Designing an antibody Fv against the copper chaperone CopA(Z)

The target is CopA(Z), the soluble copper chaperone isoform of the copper-exporting P-type ATPase from Enterobacterales: MSQTIDLTLDGLSCGHCVKRVKESLEQRPDVEQADVSITEAHVTGTASAEQLIETIKQAGYDASVSHPKG

The starting Fv, with its heavy (H:) and light (L:) chains each numbered sequentially, is: VH: QVQLKESGPGLVAPSQSLSITCTVSGFSLTDHLIHWVRQPPGKGLEWLGVIHLWGSTTYNSALMSRLSINRDNSKSQVFLKLNSLQTDDTAIYYCARDNDTYEIPLYYWGQGTLVTVSA VL: DIQMTQSPASLSASVGETVTITCRASENIEDYLAWYQHKQGKSPQLLVYNADNLAEGVPSRFSGSGSGTQFSLKINSLQPEDFGSYYCQHYYDETYTFGGGTKLEIK

Predicted starting complex, target first:
């Protein structure tokens, strides 16, 4: 069942950094869509949060599961 | 409104350490990146480094052995430390923040503070 | 690290002239390039971002162009307030590098 996982990000400081993360996530067969900014990612698909975080770390950045924004 | 202000020692002897404080207001340090830039007299701008949202840092490779950037989010302060000072570290030092949409990394600037390294 | 080579290092011009400053990147940086003006006694001021987008409040006589490795800043019809130093800077990757600067002086 498809779901959206919300992540916070660290280490991004540039627009190319955002593109790199988005492409790395969307290359996964279990990711339908990734909406990525400097501060956060919203990833829709069947991948687990742990898989998404590992993918982001392999791209050179850091991530964790988000809390809802106030 | 977004404001940044550098405060430094003015005059420092060679071989000592430089500490500069960037005090910010109008935003949280957990939401924006703070960069450091300097300009030696008669020379160009030199990017020194950045502190990211979670406190990790990236430095200019030429200076990274002597440079550290830290912060205290509760005081809205970012700190630049440069060790083993040489006279060519004399410069105006600036802190800068990205814009609200994160498209522009050096959008808001402090007024700068001159540090002179002299015997 | 990506190197930025800026030319010329200095330039003399008269009010009303048009000048062009160039910047070359050692690697493809797409359009992640900014231009700054820096006048003595002032903080640097953003002029152009993403190669060709004029920053808020910047006069339209300034324009940026280029992509990849070759970039230009053009200043049409120079005004007295335009004299000072100009820097390109990339933000393509995690490090940021300025060009060496161009000092624009009154002839």
């Amino acid at each position: 069942m498809s779901q959206t996982i919300d992540l916070t990000l660290d280490g991004l400081s540039c627009g190319h950094c955002v593109k790199r993360v988005k492409e790395s996530l969307e290359q996964r067969p279990d990711v339908e869509q990734a909406d990525v900014s400097i501060t956060e990612a919203h990833v829709t698909g069947t991948a687990s949060a742990e898989q998404l975080i590992e993918t982001i770390k392999q791209a050179g950045y850091d991530a964790s599961v988000s809390h809802p924004k106030g | 409104q977004v404001q940044l202000k550098e405060s430094g020692p003015g005059l420092v002897a060679p071989s000592q350490s430089l500490s500069i404080t960037c005090t910010v207001s109008g935003f949280s340090l957990t939401d924006h990146l703070i960069h450091w830039v300097r300009q030696p007299p008669g020379k160009g701008l030199e990017w020194l480094g950045v502190i990211h949202l979670w406190g990790s840092t990236t430095y200019n490779s030429a200076l990274m052995s002597r440079l550290s950037i830290n912060r205290d989010n509760s005081k809205s302060q970012v700190f630049l430390k440069l060790n083993s000072l040489q006279t060519d570290d004399t410069a105006i030092y600036y802190c800068a923040r990205d814009n609200d949409t994160y498209e522009i990394p050096l959008y808001y600037w402090g007024q700068g503070t001159l540090v002179t390294v002299s015997a | 690290d990506i190197q930025m080579t800026q030319s010329p290092a200095s330039l003399s011009a008269s009010v009303g002239e048009t000048v062009t400053i160039t910047c070359r990147a050692s690697e493809n940086i797409e359009d992640y390039l900014a231009w700054y003006q820096h006048k003595q006694g002032k903080s640097p001021q953003l002029l152009v971002y993403n190669a060709d987008n004029l920053a808020e409040g910047v006069p339209s006589r300034f324009s940026g162009s280029g992509s990849g490795t070759q970039f230009s800043l053009k200043i049409n019809s120079l005004q007295p307030e335009d004299f000072g130093s100009y820097y390109c800077q990339h933000y393509y990757d995690e490090t940021y590098t300025f060009g060496g600067g161009t000092k624009l002086e009154i002839k």

All structures and binding effects here are model predictions, and experiments might show something different.

1. What happens when H:Ser56Lys, H:Tyr102Thr and L:Tyr32Leu enter the starting design together? The variant is predicted to bind worse. Originally H:Ser56 hydrogen-bonds to the target's Asp10, H:Tyr102 rests on its Ile38 and Thr39, and L:Tyr32 covers its Gly15 and His16. The variant has no reliable modelled placement, so its contacts cannot explain the loss. The starting design remains the running best.

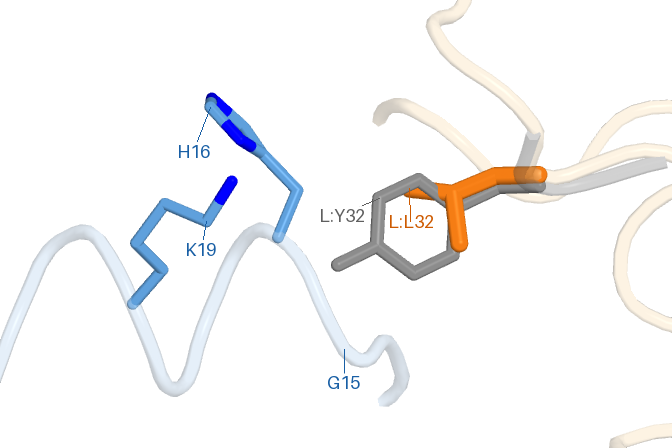
L:Tyr32Leu laid onto the earlier pose near Gly15, His16 and Lys19, with the old side chain gray, the new one orange and target residues blue. The close-ups each come from a single predicted structure, whose polar contacts are dashed; the text goes by what most predictions agree on, which may be fewer bonds.

2. How does the design respond to H:Asp98Thr and L:Glu30Asp? It ranks higher and becomes the running best. H:Thr98 grazes the target's Ile38, where aspartate made no lasting contact, and the shorter L:Asp30 keeps the salt bridge to Lys19. L:Glu94 gains a hydrogen bond to Ser13, while H:Ser56 loses its bond to Asp10. Removing a charge near hydrophobic Ile38 may help, but neither mutation is tested alone.

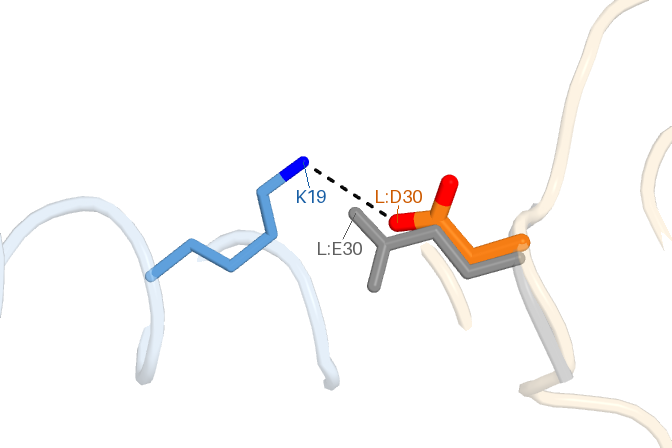
L:Glu30Asp beside the target's Lys19, with the old binder laid onto the new pose.

3. What do H:Trp54Phe, H:Thr101Ser and H:Pro105Ala do? Together they are predicted to strengthen binding, and all three are kept. In CDR-H2, phenylalanine gives up tryptophan's reach to the target's Asp62, Ala63 and Ser64, settling against Thr8 and Asp10 with its backbone bond to Asp10 intact. In CDR-H3, H:Ser101 engages where threonine did not: it hydrogen-bonds to Ser37, pairs backbones with Ile38 and touches Thr39. Neighboring H:Tyr102 gains a hydrogen bond to Asp35. Residue H:105 stays off the target, though losing proline may let the loop sit closer.

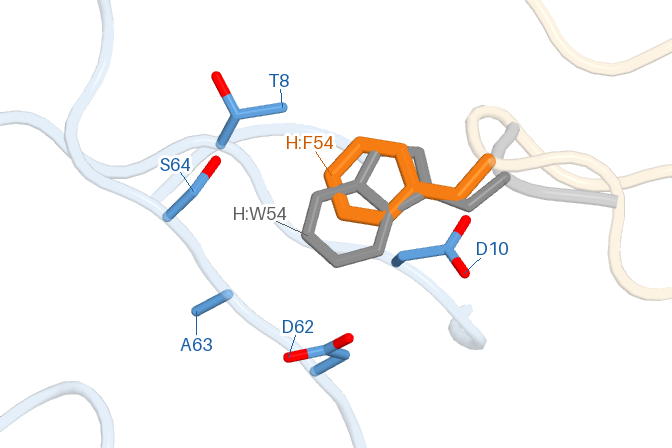
H:Trp54Phe with the target's Thr8, Asp10, Asp62, Ala63 and Ser64.

4. Where do H:Leu33Ser and H:Leu53Tyr leave the design? They bring a predicted loss and are dropped. Serine abandons H:Leu33's contacts with the target's Ser13 and Ile38. H:Tyr53 hydrogen-bonds to Asp10 and the Gly11 backbone but no longer touches Thr39. The pose shifts, and H:Phe54 loses both Thr8 and its backbone bond to Asp10. The new polar contacts apparently cannot make up for the disturbed fit.

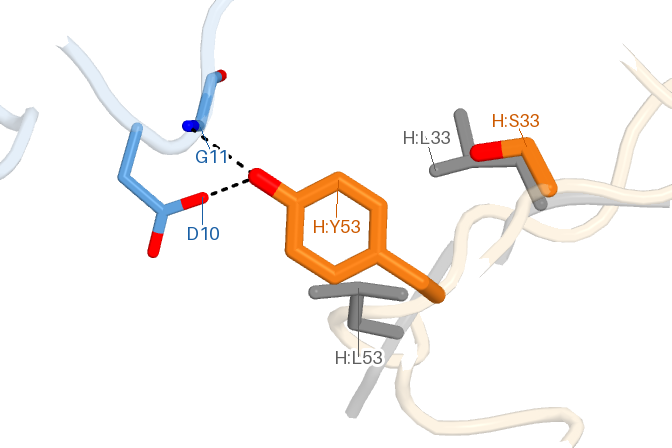
H:Leu53Tyr and H:Leu33Ser with the target's Asp10 and Gly11, the old binder laid onto the new pose.

5. What comes of combining H:His52Tyr, H:Tyr102Leu and L:Glu94Pro? The variant ranks far lower and is set aside. H:Tyr52 extends histidine's contact with the target's Gly11 to Leu12 and Ser13, hydrogen-bonding to the latter. However, H:Leu102 has no hydroxyl to offer Asp35 and retains only Ser37. L:Pro94 merely brushes Ser13 and Cys14, whereas glutamate lay against Cys14 and Cys17. Either retreat could contribute.

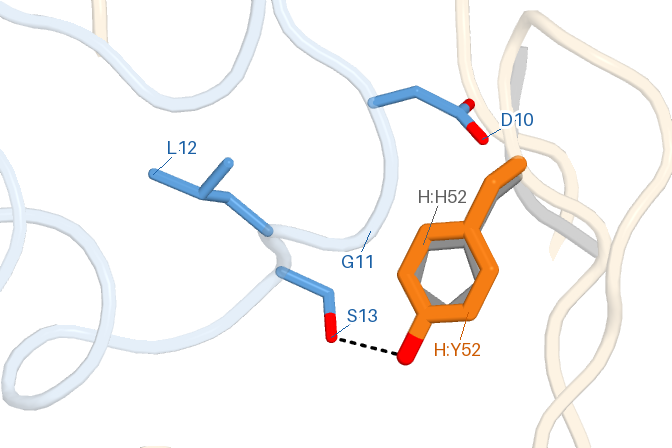
H:His52Tyr with the target's Asp10, Gly11, Leu12 and Ser13.

6. What does H:Ile104Pro do by itself? It is predicted to weaken binding greatly, so isoleucine stays. That side chain spans the target's Cys14 and Ile38, while proline touches Ser13 and Cys14. H:Glu103 picks up Ile38, but H:Ser101 loses its contacts with Ser37, Ile38 and Thr39. Proline's constrained backbone probably reshapes CDR-H3, spreading the damage beyond one side chain.

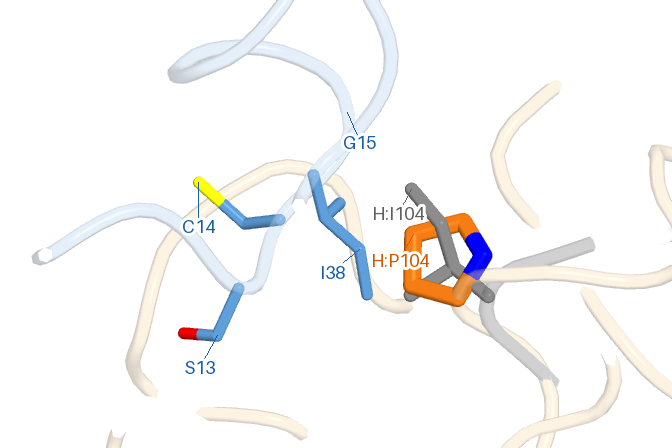
H:Ile104Pro with the target's Ser13, Cys14, Gly15 and Ile38.

7. And if H:Ile104Pro is paired with L:Asp30Glu? The result is a large predicted loss, and neither is kept. Either acid at L:30 forms the salt bridge to the target's Lys19. H:Pro104 touches only Cys14, and H:Ser101 again lets go of Ser37, Ile38 and Thr39. Since proline alone does similar harm, it is the likely cause.

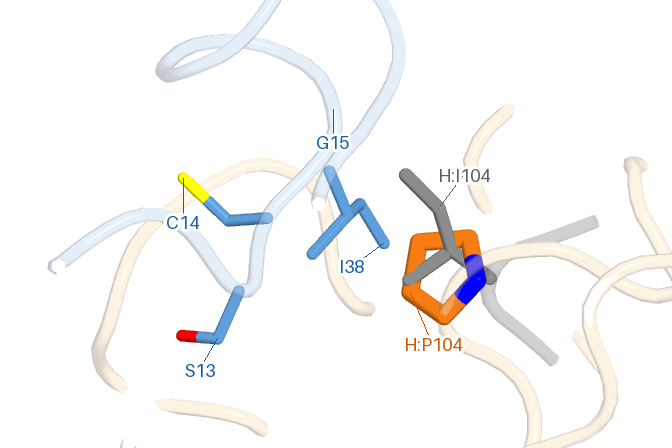
H:Ile104Pro in the paired variant, with the target's Ser13, Cys14, Gly15 and Ile38.

8. How does L:Glu94Pro fare alone? Predicted binding is about the same, and the running best stands. Proline keeps the target's Cys14 but loses Cys17, L:Tyr96 gains Cys14, and H:Ser101 slips off Thr39. This tolerance suggests that variant 5's loss involves its heavy-chain mutations.

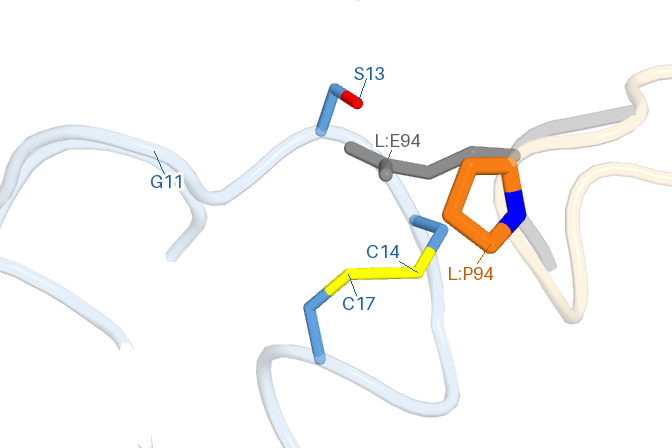
L:Glu94Pro with the target's Gly11, Ser13, Cys14 and Cys17.

9. What is the effect of H:Leu33Ile with L:Tyr32Leu? The variant ranks about level and is not adopted. Isoleucine preserves the contacts with the target's Ser13 and Ile38, while H:Val50 gains Ser13 and L:Tyr96 gains Cys14. L:Leu32 keeps Gly15 but, unlike tyrosine, misses Lys19. L:Asp30's salt bridge and H:Ser101's contact with Thr39 also disappear. These gains and losses may cancel.

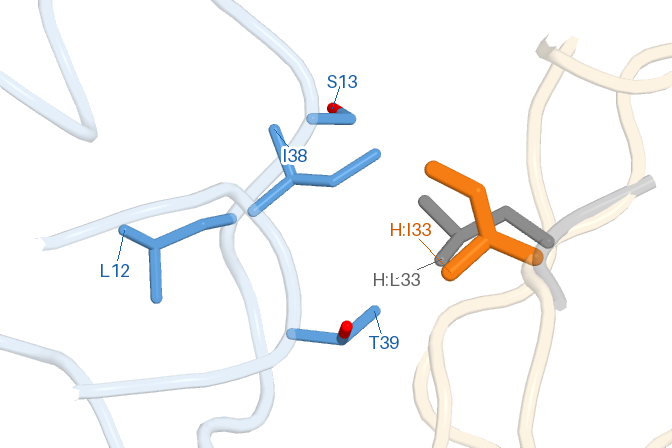
H:Leu33Ile with the target's Leu12, Ser13, Ile38 and Thr39.

10. What does L:Tyr96Phe change? It yields a predicted gain and joins the running best. Tyrosine hydrogen-bonds to both the side chain and backbone of the target's Ser13. Phenylalanine gives up those bonds and lies against Ser13 and Cys14. A buried hydroxyl must repay the cost of leaving water, so a plain ring may suit this spot better despite making fewer hydrogen bonds.

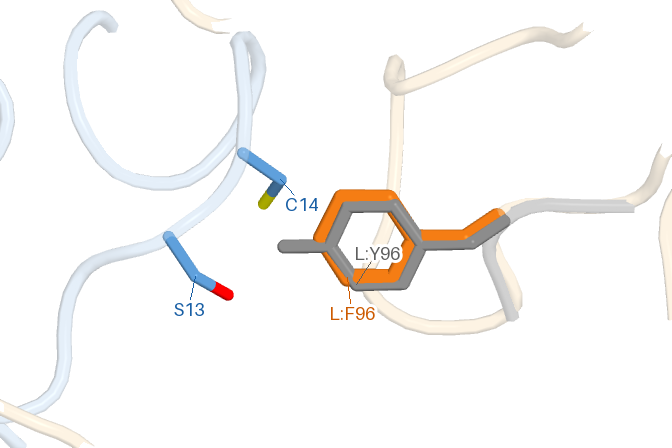
L:Tyr96Phe with the target's Ser13 and Cys14.

11. How does H:Ile104Pro behave alongside the newly adopted phenylalanine? The variant is predicted to bind worse and is discarded. Proline holds the target's Cys14 but cedes Ile38 to H:Glu103. H:Ser101 loses its backbone pairing with Ile38, and H:Tyr102 loses Asp35. That pairing breaks in all three H:Pro104 variants, supporting the idea that loop shape matters.

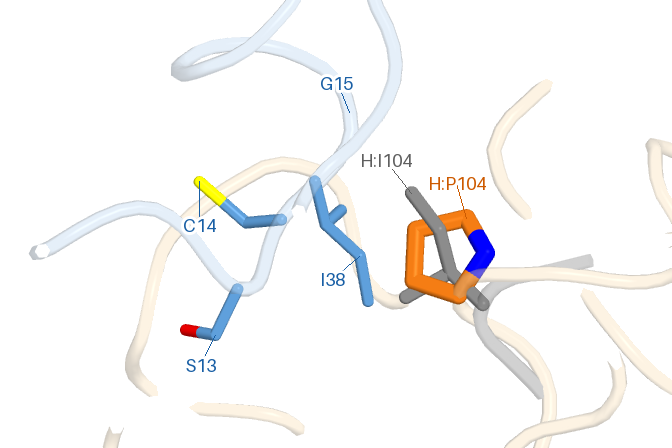
H:Ile104Pro with the target's Ser13, Cys14, Gly15 and Ile38.

12. What follows from H:Leu33Phe and H:Leu53Phe? Predicted binding weakens sharply, and both leucines stay. H:Leu33 sits against the target's Ser13 and Ile38, while H:Leu53 touches Thr39 and bonds to Asp10 through its backbone. No dependable pose emerges for the variant. Two rings may crowd these sites, but there are no contacts to confirm it.

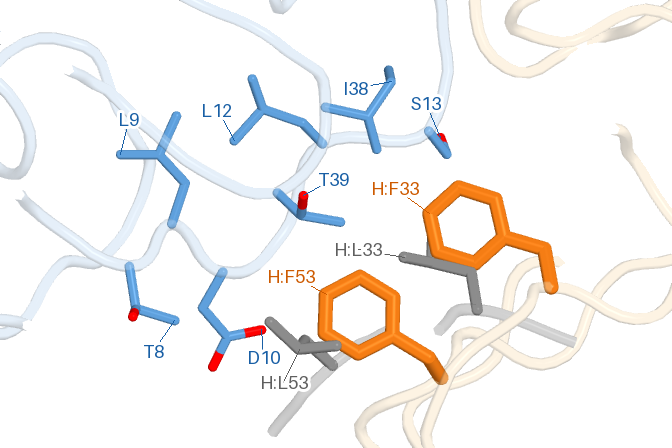
H:Leu33Phe and H:Leu53Phe near the target's Asp10, Ser13, Ile38 and Thr39.

13. How do H:Leu33Ile and L:Tyr32Phe work together? The variant is predicted to bind better and becomes the running best. Isoleucine again keeps the target's Ser13 and Ile38, with H:Val50 joining at Ser13. L:Phe32 touches Gly15 and Lys19, whereas tyrosine in the preceding best touches only Gly15. A ring may suit lysine's long hydrocarbon stem better than the leucine of variant 9, although the backgrounds differ and neither mutation is isolated.

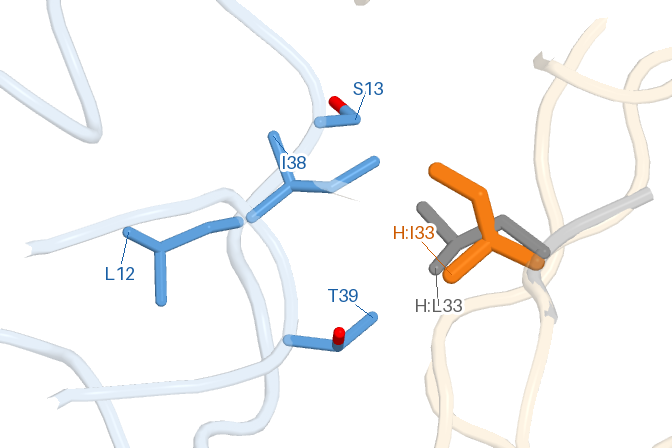
H:Leu33Ile with the target's Leu12, Ser13, Ile38 and Thr39.

14. What happens with H:His52Tyr, H:Ser101Asp and H:Tyr102Asp? The design ranks lower, so none is carried forward. H:Tyr52 again adds the target's Leu12 and Ser13, while H:Val50 and L:Glu94 lose their contacts. H:Asp101 hydrogen-bonds to Thr39, but forfeits the bonds to Ser37 and Ile38 and comes close to Glu40. H:Asp102 loses Asp35 and Ser37 altogether. Repulsion from this acidic patch is a plausible explanation.

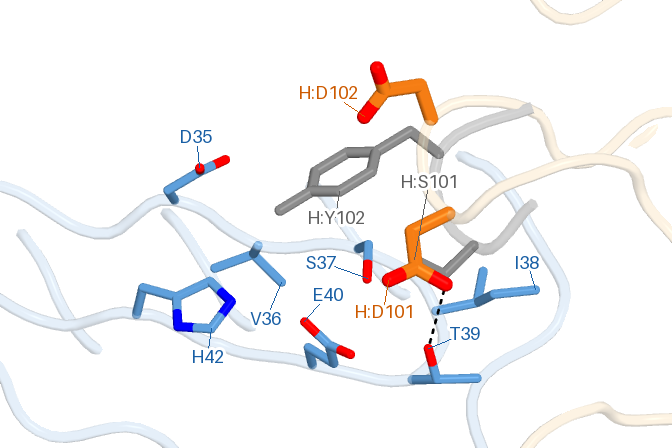
H:Ser101Asp and H:Tyr102Asp with the target's Asp35, Ser37, Ile38, Thr39 and Glu40.

15. What about H:His52Pro, L:Phe32Gly and L:Phe96Tyr? They bring a large predicted loss and are not retained. Proline only skims the target's Asp10 and Gly11, and glycine has no side chain to cover Gly15 and Lys19. L:Tyr96 hydrogen-bonds to Ser13 and Cys14, and H:Gly55's backbone to Asp10, but L:Glu94 loses its bond to Ser13. Reversing variant 10's mutation probably adds to the cost of the lost packing.

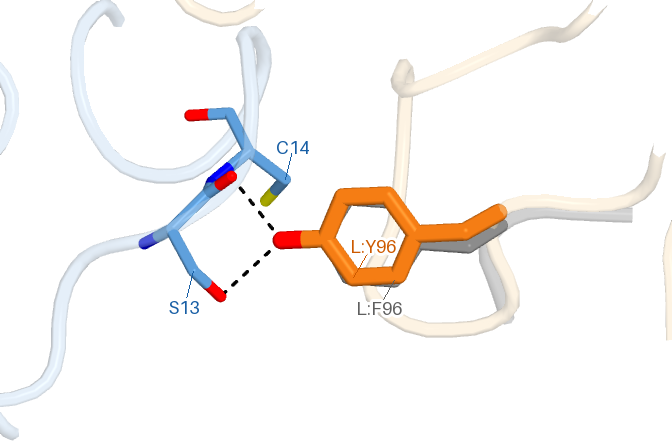
L:Phe96Tyr with the target's Ser13 and Cys14.

16. Where does the design land with H:Gly55Arg, H:Thr98Ser and H:Ser101Ala? Its rank is essentially unchanged, and the running best stays. Glycine grazes the target's Asp10, but arginine finds no stable partner despite its complementary charge. H:Ser98 brushes Ile38 as threonine does. H:Ala101 loses Ser37 and Thr39 yet keeps the backbone pairing with Ile38, suggesting that this pairing matters more than the serine hydroxyl.

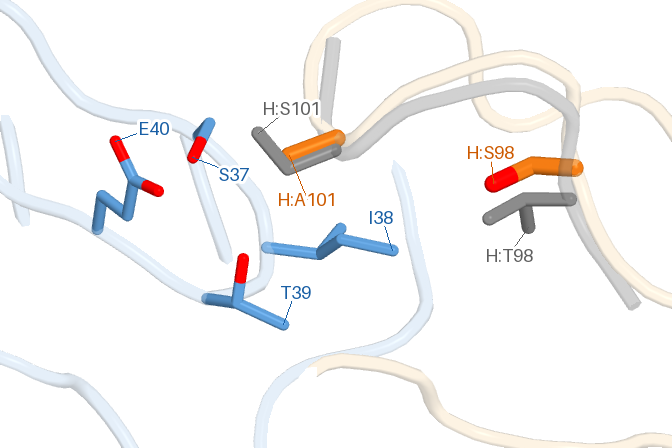
H:Ser101Ala and H:Thr98Ser with the target's Ser37, Ile38, Thr39 and Glu40.

17. What do L:Asp93Lys and L:Glu94His do in CDR-L3? They are predicted to weaken binding and are left behind. Lysine trades aspartate's faint contact with the target's Cys14 for one with His16. Histidine loses glutamate's hydrogen bond to Ser13 and scarcely reaches Cys14, while H:Ser56 regains Asp10. Because proline is tolerated at L:94 in variant 8, losing glutamate may not be the whole explanation. Making the loop more positive near His16 and Lys19 could contribute.

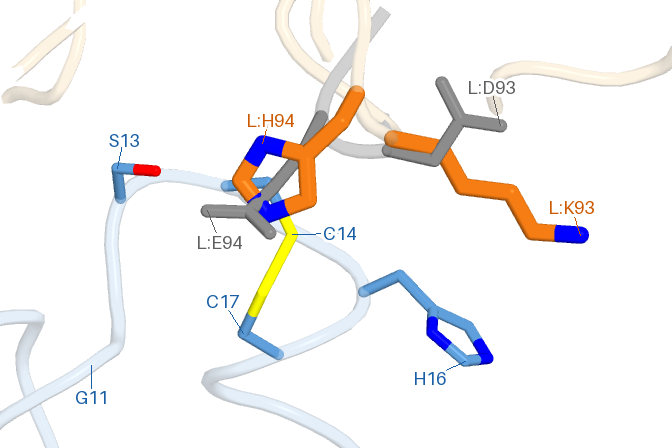
L:Glu94His and L:Asp93Lys with the target's Ser13, Cys14, His16 and Cys17.

18. How does H:His52Tyr fare with H:Asp100Ser? There is no clear predicted change, and neither is adopted. Tyrosine extends from the target's Gly11 to Leu12 and Ser13, but H:Val50 loses Ser13 and L:Glu94 loses Ser13 and Cys14. Neither residue at H:100 holds the target. The larger ring seems to trade contacts with its neighbors, which points toward the CDR-H3 mutations as the main trouble in variants 5 and 14.

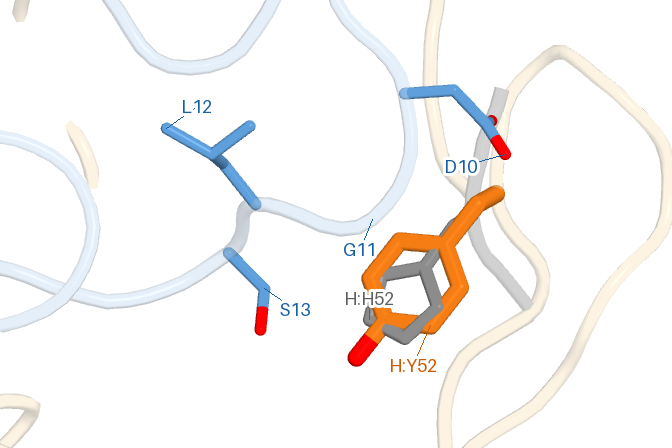
H:His52Tyr with the target's Asp10, Gly11, Leu12 and Ser13.

The overall best is variant 13, which ranks far higher than the start and has a confidently predicted interface. It carries H:Leu33Ile, H:Trp54Phe, H:Asp98Thr, H:Thr101Ser, H:Pro105Ala, L:Glu30Asp, L:Tyr32Phe and L:Tyr96Phe.

Its sequence is: VH: QVQLKESGPGLVAPSQSLSITCTVSGFSLTDHIIHWVRQPPGKGLEWLGVIHLFGSTTYNSALMSRLSINRDNSKSQVFLKLNSLQTDDTAIYYCARTNDSYEIALYYWGQGTLVTVSA VL: DIQMTQSPASLSASVGETVTITCRASENIDDFLAWYQHKQGKSPQLLVYNADNLAEGVPSRFSGSGSGTQFSLKINSLQPEDFGSYYCQHYYDETFTFGGGTKLEIK

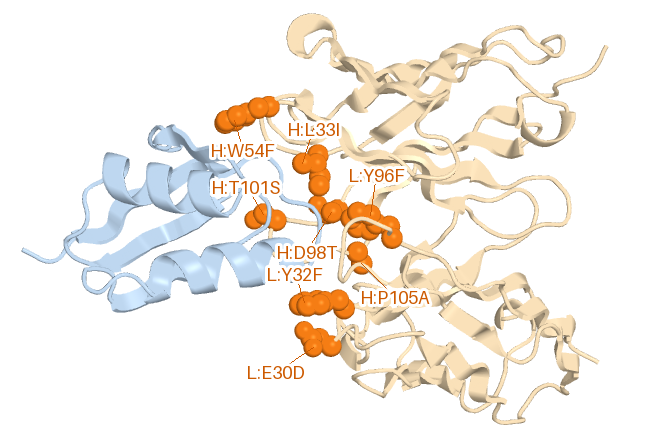
The whole final complex, with the target pale blue, the binder pale orange and side chains that differ from the start as orange spheres.

So what does this target want from a binder? Around its Ser13, Cys14 and Ile38, the predictions favor well-fitted hydrophobic side chains: isoleucine or leucine at H:33, isoleucine at H:104 and phenylalanine at L:96. The last two have the clearest support, since each position is tested alone. Along the target's Asp35 to Thr39, they favor a small, uncharged H:101 whose backbone pairs with Ile38, followed by a tyrosine that hydrogen-bonds to Asp35.

At the target's Thr8 to Gly11, the favored design uses H:His52, H:Leu53 and H:Phe54, the last two holding Asp10 through their backbones. At its Gly15 to Lys19 helix, L:Tyr91 and L:Tyr92 pair backbones with Gly15 and His16, while a ring at L:32 and an acid at L:30 meet Lys19. L:Glu94 adds a hydrogen bond to Ser13 but appears more replaceable.

The predictions argue most firmly against proline at H:104. From combined mutations, they also caution against acids facing the target's Asp35 and Glu40, rings at H:33 and H:53, stripping the side chain from L:32, and a more positive CDR-L3. Throughout, they favor close fit and preserved backbone pairing over simply adding hydrogen bonds.